# Substitutions in a minibinder against a Holdemanella leucine-rich repeat protein

The target is a leucine-rich repeat protein from Holdemanella, possibly a single domain of it. Its site combines helices, strands and loops, with hydrophobic patches among charged side chains.

Target sequence: MEICVYYEKINEDSIRIKRVYASTPTIEIPEFIDGYIVREIGNYCFSKKEVDLSNSVLSHEIPSSYYECSGIDVECVKLSKTVTKLGDYAFYNCRKLKEIFLPSSLICIGSDVFMNCLRLNHIYYDCSIFCVTILKQILTQITWDIEVDFIDGSIFYPEYNGGYDEVGRPISLP

Starting binder: GKKNGRPSVYDKLSQSQRLEILEFLQNRLKSLRKQIKKSGSKAYVKRLKHLARVTKFQIKQVKEYI

This is the structural model for those sequences.
């Protein structure tokens, strides 16, 4: 799957992706773009919110068949094993995002990265080297209906046996 | 708890790690309650209250393994 991105350099050999363009709603983030290691997903990267691209590099000319991968145009994202950080609000209002694949390399997950991801119900986490720090950060990002599937077959699933509202979310807890 | 015979992530953690998660969640709940009191935005307060309820449930869940 080929993508076109706006990115900015973090240091000599690594980049932060600021925007993604592709021809499908299923996005695979590669390990390298323009020979640089992909380390970070920028703030609002997959959100319809405007992002300042003034100091960004475009990886190549955007093909006419590509569209901005943001909001309702994103259904699945797989992050490469090189990515260490998800920026704040990276998937804000991705209302059709169903699944995301998080790599074992993550060391930081920003604020509200899955805010208003109303259809997100599976987070796949590659926990090859288990990190309690990342588990804590995942717990800050999930709601009632998100199952976290770990590569070793274990899960976190919020079990709730109270009432549910008309959209299937838990009504309250004592 | 288990779902479809799959073990909970908490089953594979040490008691020390479970306690670490509990302390983190308790501190998170305190922080969310402080933010609720300080925020002027009704929409943001509604989201913060939702997160606080989820955090309370997460605390209950990890305590089952302690």
């Amino acid at each position: 799957m080929e993508i076109c991105v706006y990115y900015e350099k973090i240091n000599e050999d690594s980049i932060r992706i600021k925007r993604v363009y592709a021809s499908t709603p299923t996005i695979e983030i590669p390990e390298f773009i323009d020979g640089y290691i992909v380390r970070e997903i920028g703030n609002y990267c997959f959100s319809k919110k405007e992002v300042d691209l003034s100091n960004s590099v475009l990886s190549h000319e955007i093909p006419s068949s590509y569209y901005e991968c943001s909001g309702i145009d994103v259904e699945c994202v797989k992050l490469s094993k090189t990515v260490t950080k998800l920026g704040d609000y990276a998937f804000y209002n991705c209302r059709k995002l169903k699944e995301i694949f998080l790599p074992s390399s993550l060391i930081c997950i920003g604020s509200d990265v899955f805010m208003n991801c109303l259809r997100l119900n599976h987070i796949y986490y590659d926990c090859s080297i288990f990190c309690v720090t990342i588990l804590k950060q995942i717990l800050t990002q999930i709601t009632w209906d998100i199952e976290v599937d770990f590569i070793d077959g274990s899960i976190f699933y919020p079990e709730y046996n109270g009432g549910y509202d008309e959209v299937g979310r838990p009504i309250s807890l004592p | 708890g288990k779902k479809n015979g799959r073990p909970s992530v908490y089953d594979k953690l040490s008691q020390s790690q479970r306690l670490e998660i509990l302390e983190f969640l308790q501190n998170r709940l305190k922080s969310l309650r402080k933010q609720i009191k300080k925020s002027g935005s009704k929409a943001y307060v509604k989201r913060l209250k939702h997160l606080a309820r989820v955090t309370k449930f997460q605390i209950k869940q990890v305590k089952e393994y302690i």

The 66-residue binder meets this site with an N-terminal loop and two helices. Residues numbered above 100 belong to the target, and all substitutions are in the binder. Each round modifies the baseline, the best design so far. All structures and outcomes are model predictions, and experiments might show something different.

## Round 1: R to M at position 6, L to V at 13, F to Y at 24, R to D at 47

Binder R6 forms salt bridges with target E147 and D149, and R47 with D112. L13 rests on F130, and F24 on K136 and T140.

The variant is predicted to bind far more loosely than the baseline, and no reliable complex emerges. Removing positive charges beside acidic residues may contribute.

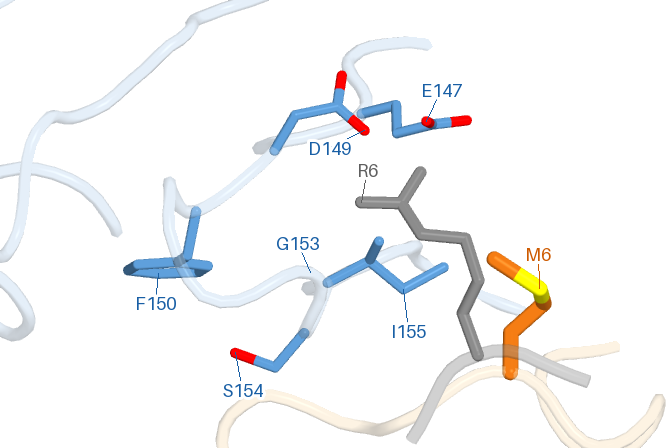
R to M at position 6 near target E147 and D149, with the old side chain gray, the new one orange and the target blue. Throughout, dashed lines are the polar contacts of just the one model drawn; the text follows the consensus of the predictions, so the two can differ.

## Round 2: R to V at position 6, E to R at 20, F to Y at 57

Loop residue R6 pairs with target E147 and D149. In the helices, E20 pairs with K136, while F57 lies against W144, P158 and E159.

This variant is modelled to bind much worse, with no dependable placement. Valine cannot form salt bridges, and R20 may repel K136.

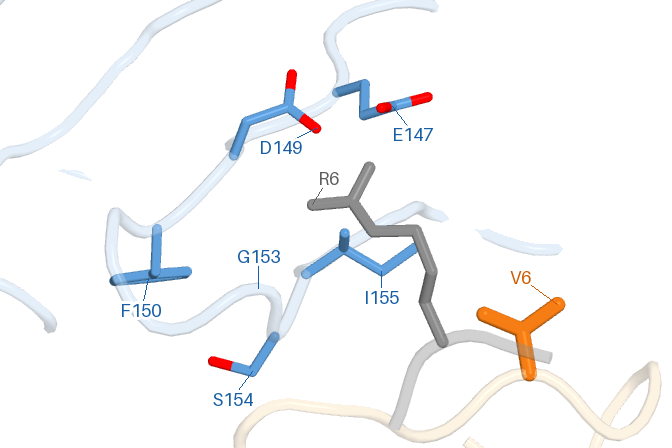
R to V at position 6 near target E147 and D149.

## Round 3: P to Y at position 7, V to Y at 9, K to F at 12, E to L at 20

P7 touches target S154, and V9 touches F150 and F156. K12 and E20 form salt bridges with D152 and K136, respectively.

The predicted effect is strongly unfavorable, and the binding mode is uncertain. The aromatic rings may crowd the loop, and neither salt bridge can survive.

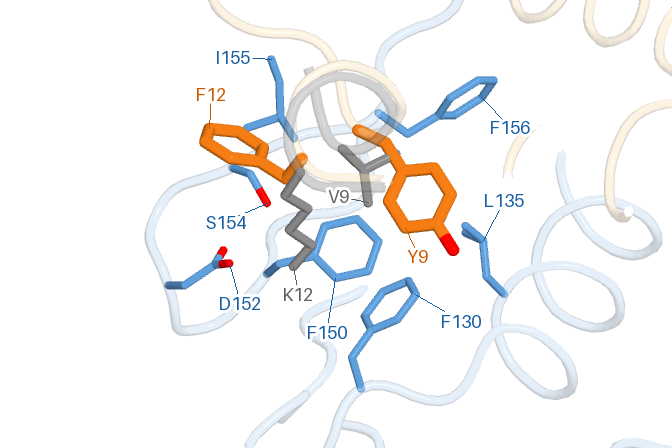
V to Y at position 9 and K to F at 12 near target F150, D152 and F156.

## Round 4: P to G at position 7, Y to E at 10

In the loop, P7 shares a backbone hydrogen bond with target I155, and Y10 leans on F156.

The variant performs far below the baseline in prediction, without a settled pose. Glycine may loosen the loop, and glutamate is a poor partner for phenylalanine.

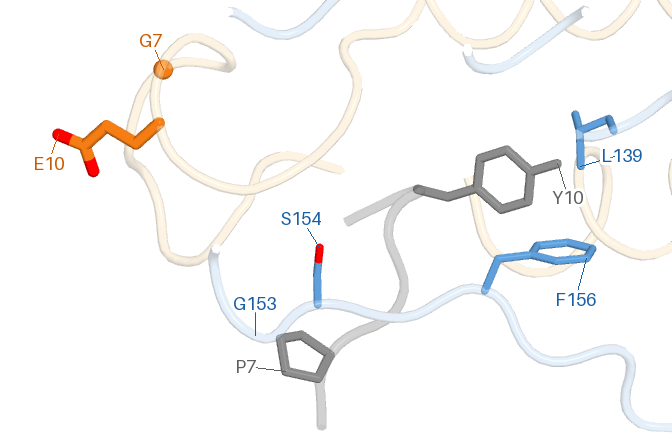
P to G at position 7 and Y to E at 10 near target S154 and F156.

## Round 5: L to M at position 13, F to Q at 24

Loop residue L13 contacts target F130, while F24 in helix 1 covers K136 and T140.

Predicted affinity trails the baseline widely, and the binder cannot be placed reliably. Losing the ring's nonpolar surface is a plausible cause, although M13 could share responsibility.

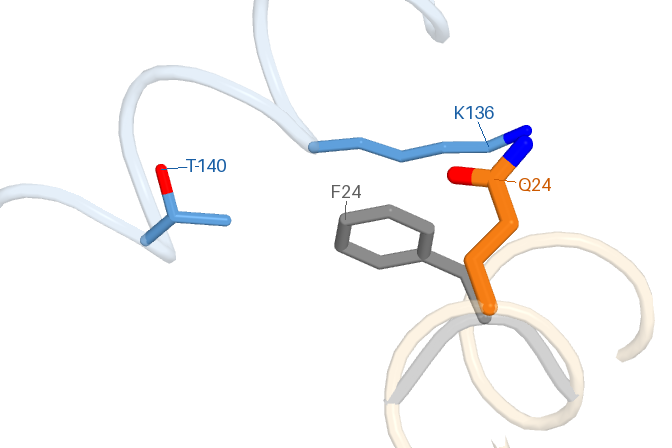
F to Q at position 24 near target K136 and T140.

## Round 6: Y to L at position 10, L to I at 13, E to R at 20

Y10 and L13 lie against target F156 and F130, respectively, and E20 pairs with K136.

Binding is expected to be much looser, with no trustworthy structure. Charge reversal beside K136 may matter, as may the reshaped loop side chains.

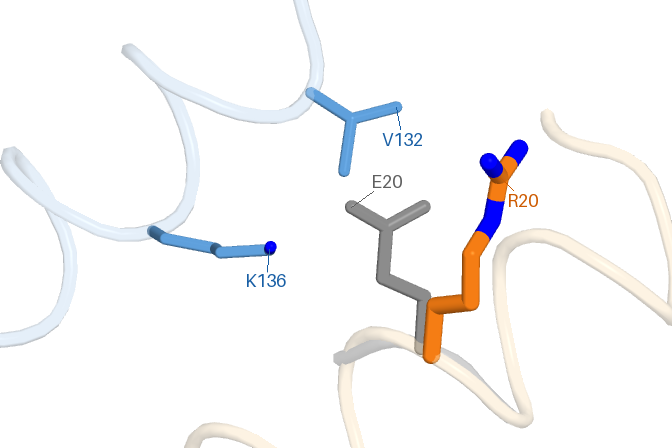
E to R at position 20 near target V132 and K136.

## Round 7: K to R at position 12, R to Y at 28

K12 touches target F130 and forms a salt bridge with D152. R28, in helix 1, rests on T140.

The variant is predicted to bind far better and becomes the baseline. R12 keeps the salt bridge and touches C127, while Y28 stays on T140. The binder shifts: R6 gives up its E147 and D149 salt bridges and meets I151, and P7 and S8 hydrogen-bond to the backbone of D152 and F150. This new loop alignment may explain the gain, but neither substitution is isolated.

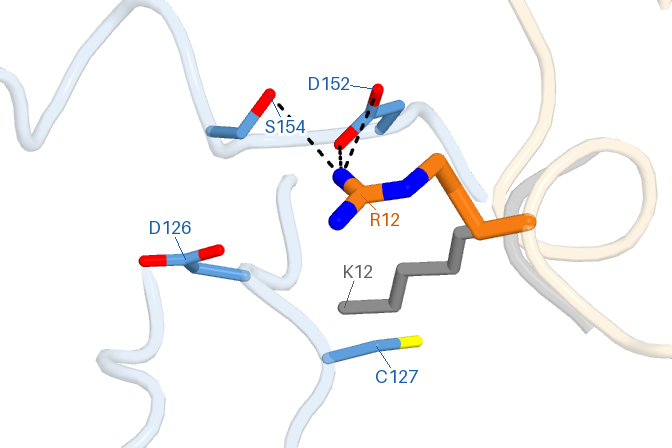
K to R at position 12 near target C127 and D152.

## Round 8: R to Q at position 6, E to V at 20, F to V at 24, L to F at 25

R6 now lies on target I151 and F156. Along helix 1, E20 pairs with K136, F24 covers K136 and T140, and L25 meets L139.

The computed effect is strongly unfavorable, leaving the pose unresolved. Valines favor helices poorly and may also fall short of the target.

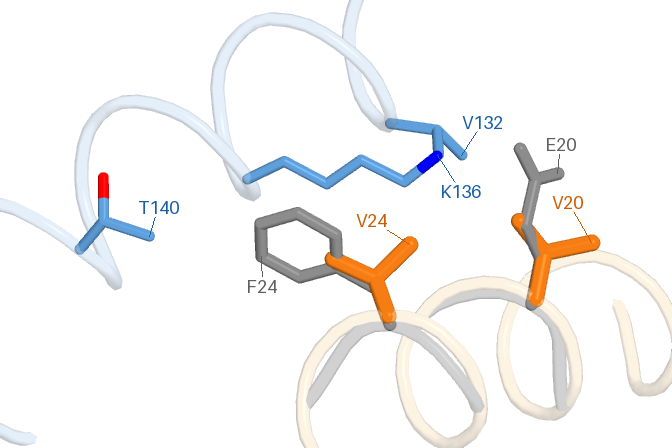
E to V at position 20 and F to V at 24 near target K136 and T140.

## Round 9: R to E at position 12, L to V at 13, I to V at 21, Q to E at 61

R12 pairs with target D152, and L13 touches C131. I21 sits among V132, L135 and K136, while Q61 hydrogen-bonds to the V148 backbone.

Modelled performance falls far below the baseline, with no credible complex. E12 may repel D152, and the smaller valines may leave gaps.

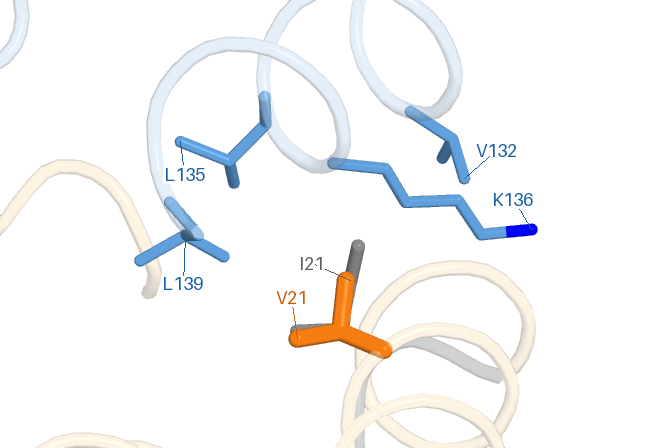
I to V at position 21 near target V132, L135 and K136.

## Round 10: R to K at position 12, Y to R at 28, L to F at 32

R12 contacts target C127 and D152, and Y28 contacts T140. L32, in helix 1, has no lasting partner.

Predicted affinity trails the baseline. K12 pairs with D152 and hydrogen-bonds to S154, R28 stays on T140, and F32 finds no steady contact. The binder shifts and loses the hydrogen bonds that P7 and S8 gained in round 7, which probably outweighs its recovered salt bridges to E147.

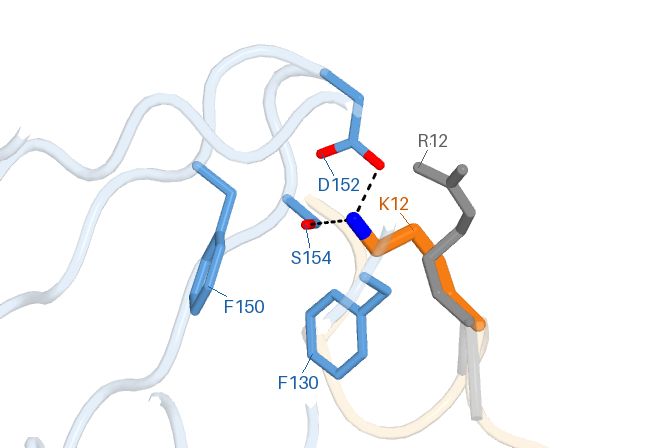
R to K at position 12 near target F130, D152 and S154.

## Round 11: L to Y at position 51, F to Y at 57, Q to E at 58

In helix 2, L51 touches target T143, F57 touches E147, and Q58 hydrogen-bonds to the L139 backbone.

Much looser binding is predicted. Y51 gains a hydrogen bond to D112, but Y57 only grazes Y157 and P158. E58 loses the backbone bond, plausibly because glutamate cannot donate one. The binder also shifts, breaking the P7 and S8 hydrogen bonds.

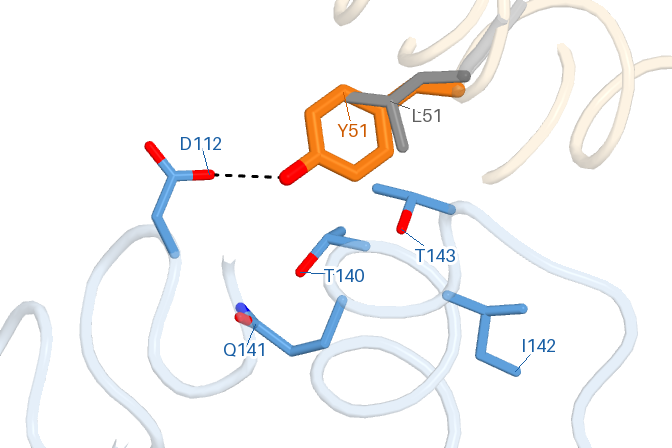
L to Y at position 51 near target D112 and T143.

## Round 12: D to E at position 11, Y to R at 28, F to K at 57

Loop residue D11 has no steady partner. Y28 rests on target T140, and F57 on E147.

The variant is modelled to bind better and becomes the baseline. E11 stays unengaged and R28 keeps T140, while K57 forms a salt bridge with D145. Lysine seems suited to this acidic loop, although the gain belongs to the whole set. Elsewhere, N4 gains a hydrogen bond to H122, and H50 loses one to D145.

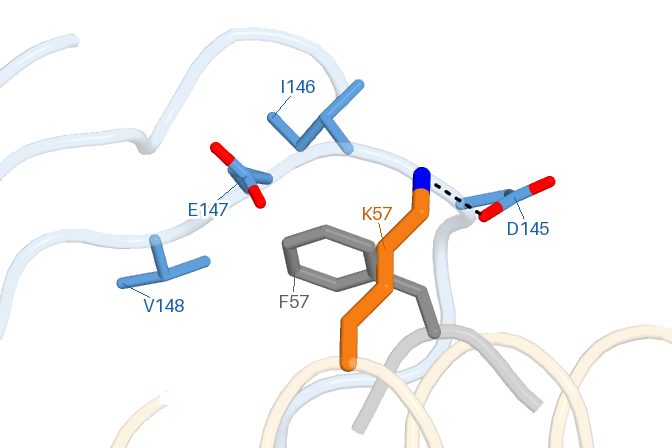
F to K at position 57 near target D145 and E147.

## Round 13: K to M at position 3, E to A at 20

K3, near the N-terminus, forms a salt bridge with target D149, and E20 forms one with K136.

The predicted effect is neutral, so the baseline stays. M3 has no steady contact, A20 merely brushes K136, and V9 gains L135. Both salt bridges appear dispensable here, perhaps because water competes for exposed charges.

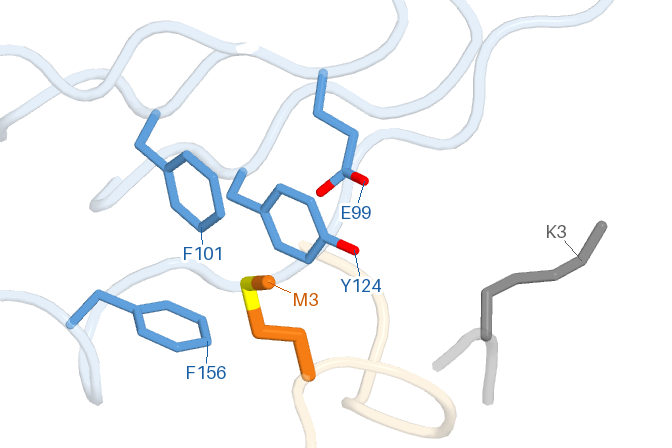
K to M at position 3, with target F101, Y124 and F156.

## Round 14: E to R at position 20, I to L at 21, V to A at 54, Q to A at 58

E20 pairs with target K136, and I21 touches L135 and K136. In helix 2, V54 meets I142 and D145, and Q58 bonds to the L139 backbone.

The variant performs far worse in prediction, without a reliable pose. The alanines remove contact surface, and R20 may repel K136.

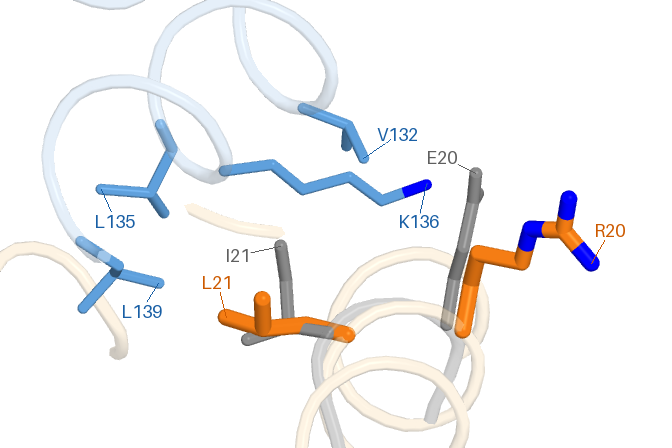
E to R at position 20 and I to L at 21 near target L135 and K136.

## Round 15: P to V at position 7, Q to R at 58

P7 hydrogen-bonds to the backbone of target D152, and Q58 to that of L139.

Expected affinity trails the baseline. V7 keeps its backbone bond. R58 touches L139, V148 and F150 but loses its hydrogen bond, and a charge may suit these nonpolar neighbors poorly. N4 also loses its bond to H122.

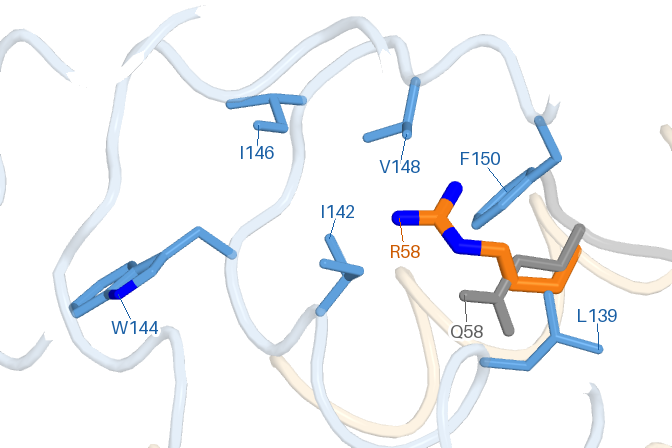
Q to R at position 58 near target L139, V148 and F150.

## Round 16: V to Y at position 9, Q to E at 58, Q to R at 61

V9 nestles among target C127, F150 and I151. Q58 and Q61 hydrogen-bond to the backbone of L139 and V148, respectively.

Binding is predicted to be far looser, with no clear placement. Tyrosine may overfill the valine's space, and replacing both glutamines puts their hydrogen bonds at risk.

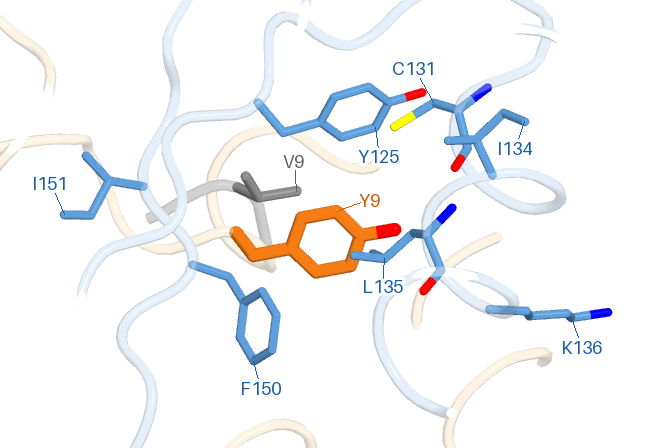
V to Y at position 9 near target L135, F150 and I151.

## Round 17: R to K at position 12, K to E at 34, S to T at 39, L to M at 51

R12 pairs with target D152, and L51 touches T143. K34 in helix 1 and S39 in the following loop make no steady contact.

The variant is predicted to bind better and becomes the baseline. K12 keeps the salt bridge and adds a hydrogen bond to S154, M51 stays on T143, and E34 and T39 remain unengaged. V9 trades I151 for L135, while R6 loses its bonds to D152. These mixed changes do not clearly explain the gain.

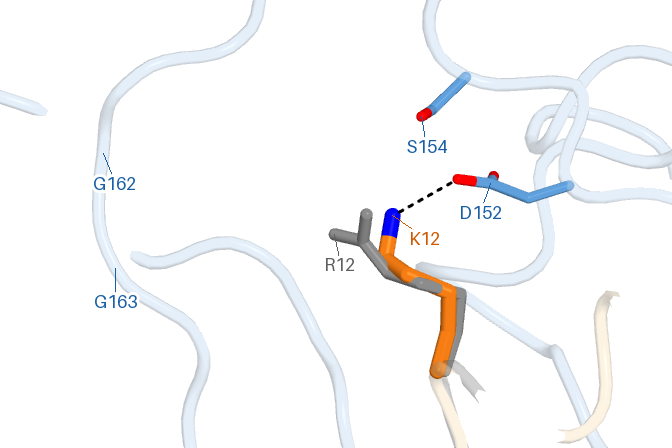
R to K at position 12 near target D152 and S154.

## Round 18: N to D at position 4, P to I at 7, F to N at 24, R to E at 47

N4 hydrogen-bonds to target H122 and Y124, and P7 to the D152 backbone. F24 covers K136 and T140, while R47 skims D112, M115 and T143.

The computed effect is strongly unfavorable, and the complex is poorly defined. Losing the F24 ring or bringing E47 near D112 could contribute.

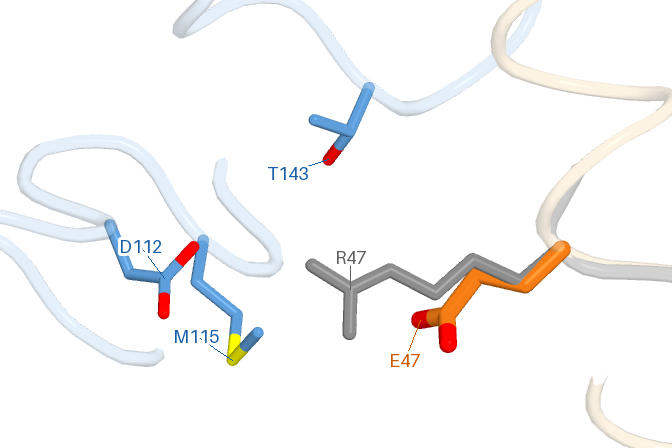
R to E at position 47 near target D112, M115 and T143.

## Round 19: L to F at position 32, K to L at 57

L32 has no lasting partner, whereas K57 pairs with target D145.

Predicted performance is far below the baseline. F32 stays unengaged, L57 touches Y160, and the binder shifts, losing the P7 and S8 hydrogen bonds. The missing salt bridge is a likely cause, but an indirect effect of F32, also present in round 10, cannot be excluded.

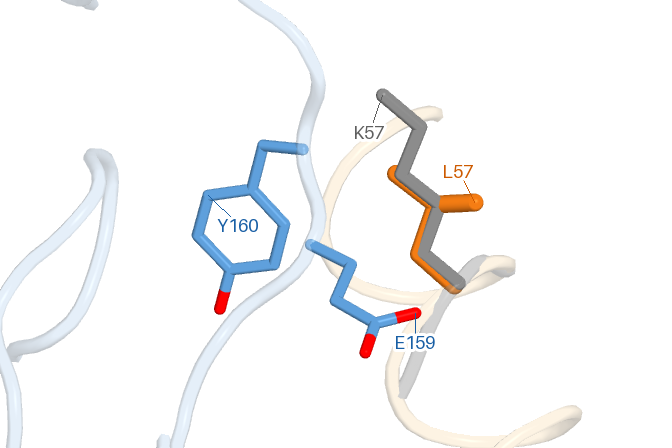
K to L at position 57 near target E159 and Y160.

## What the target wants from a binder

The best design comes from round 17 and is predicted to bind far better than the start, with a confidently modelled interface. It carries E11, E34, T39, M51 and K57. Both round 7 substitutions have been reversed, yet the loop alignment that appeared with them persists.

Final binder: GKKNGRPSVYEKLSQSQRLEILEFLQNRLKSLREQIKKTGSKAYVKRLKHMARVTKKQIKQVKEYI

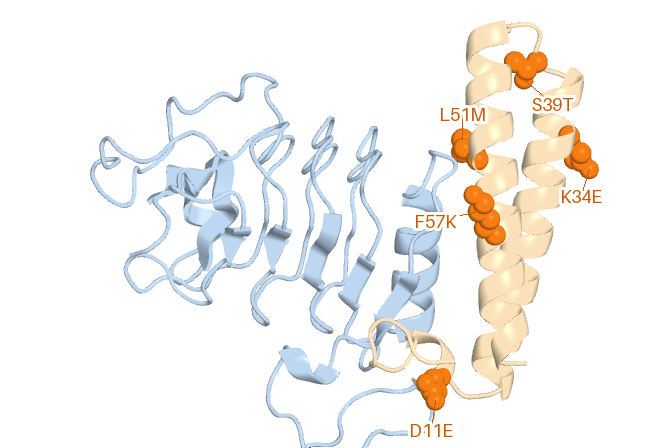
The final complex, with the target pale blue, the binder pale orange and side chains that differ from the start as orange spheres.

The predictions favor a binder whose positions 7 to 9 hydrogen-bond along the backbone of target F150 and D152, with a compact valine at 9 and lysine or arginine at 12 facing D152. In helix 1, they favor nonpolar I21, F24 and L25 over the target surface from V132 to T140. In helix 2, they favor a positive charge at 57 beside D145 and glutamines at 58 and 61 to bond with the target backbone. The salt bridges from positions 3 and 20 appear optional.

The predictions disfavor variants with tyrosine at 9, acid at 12 or 47, arginine at 20, a smaller or more polar residue at 24, or any tested replacement for Q58. Because every substitution comes in combination, these preferences are inferences from sets of changes.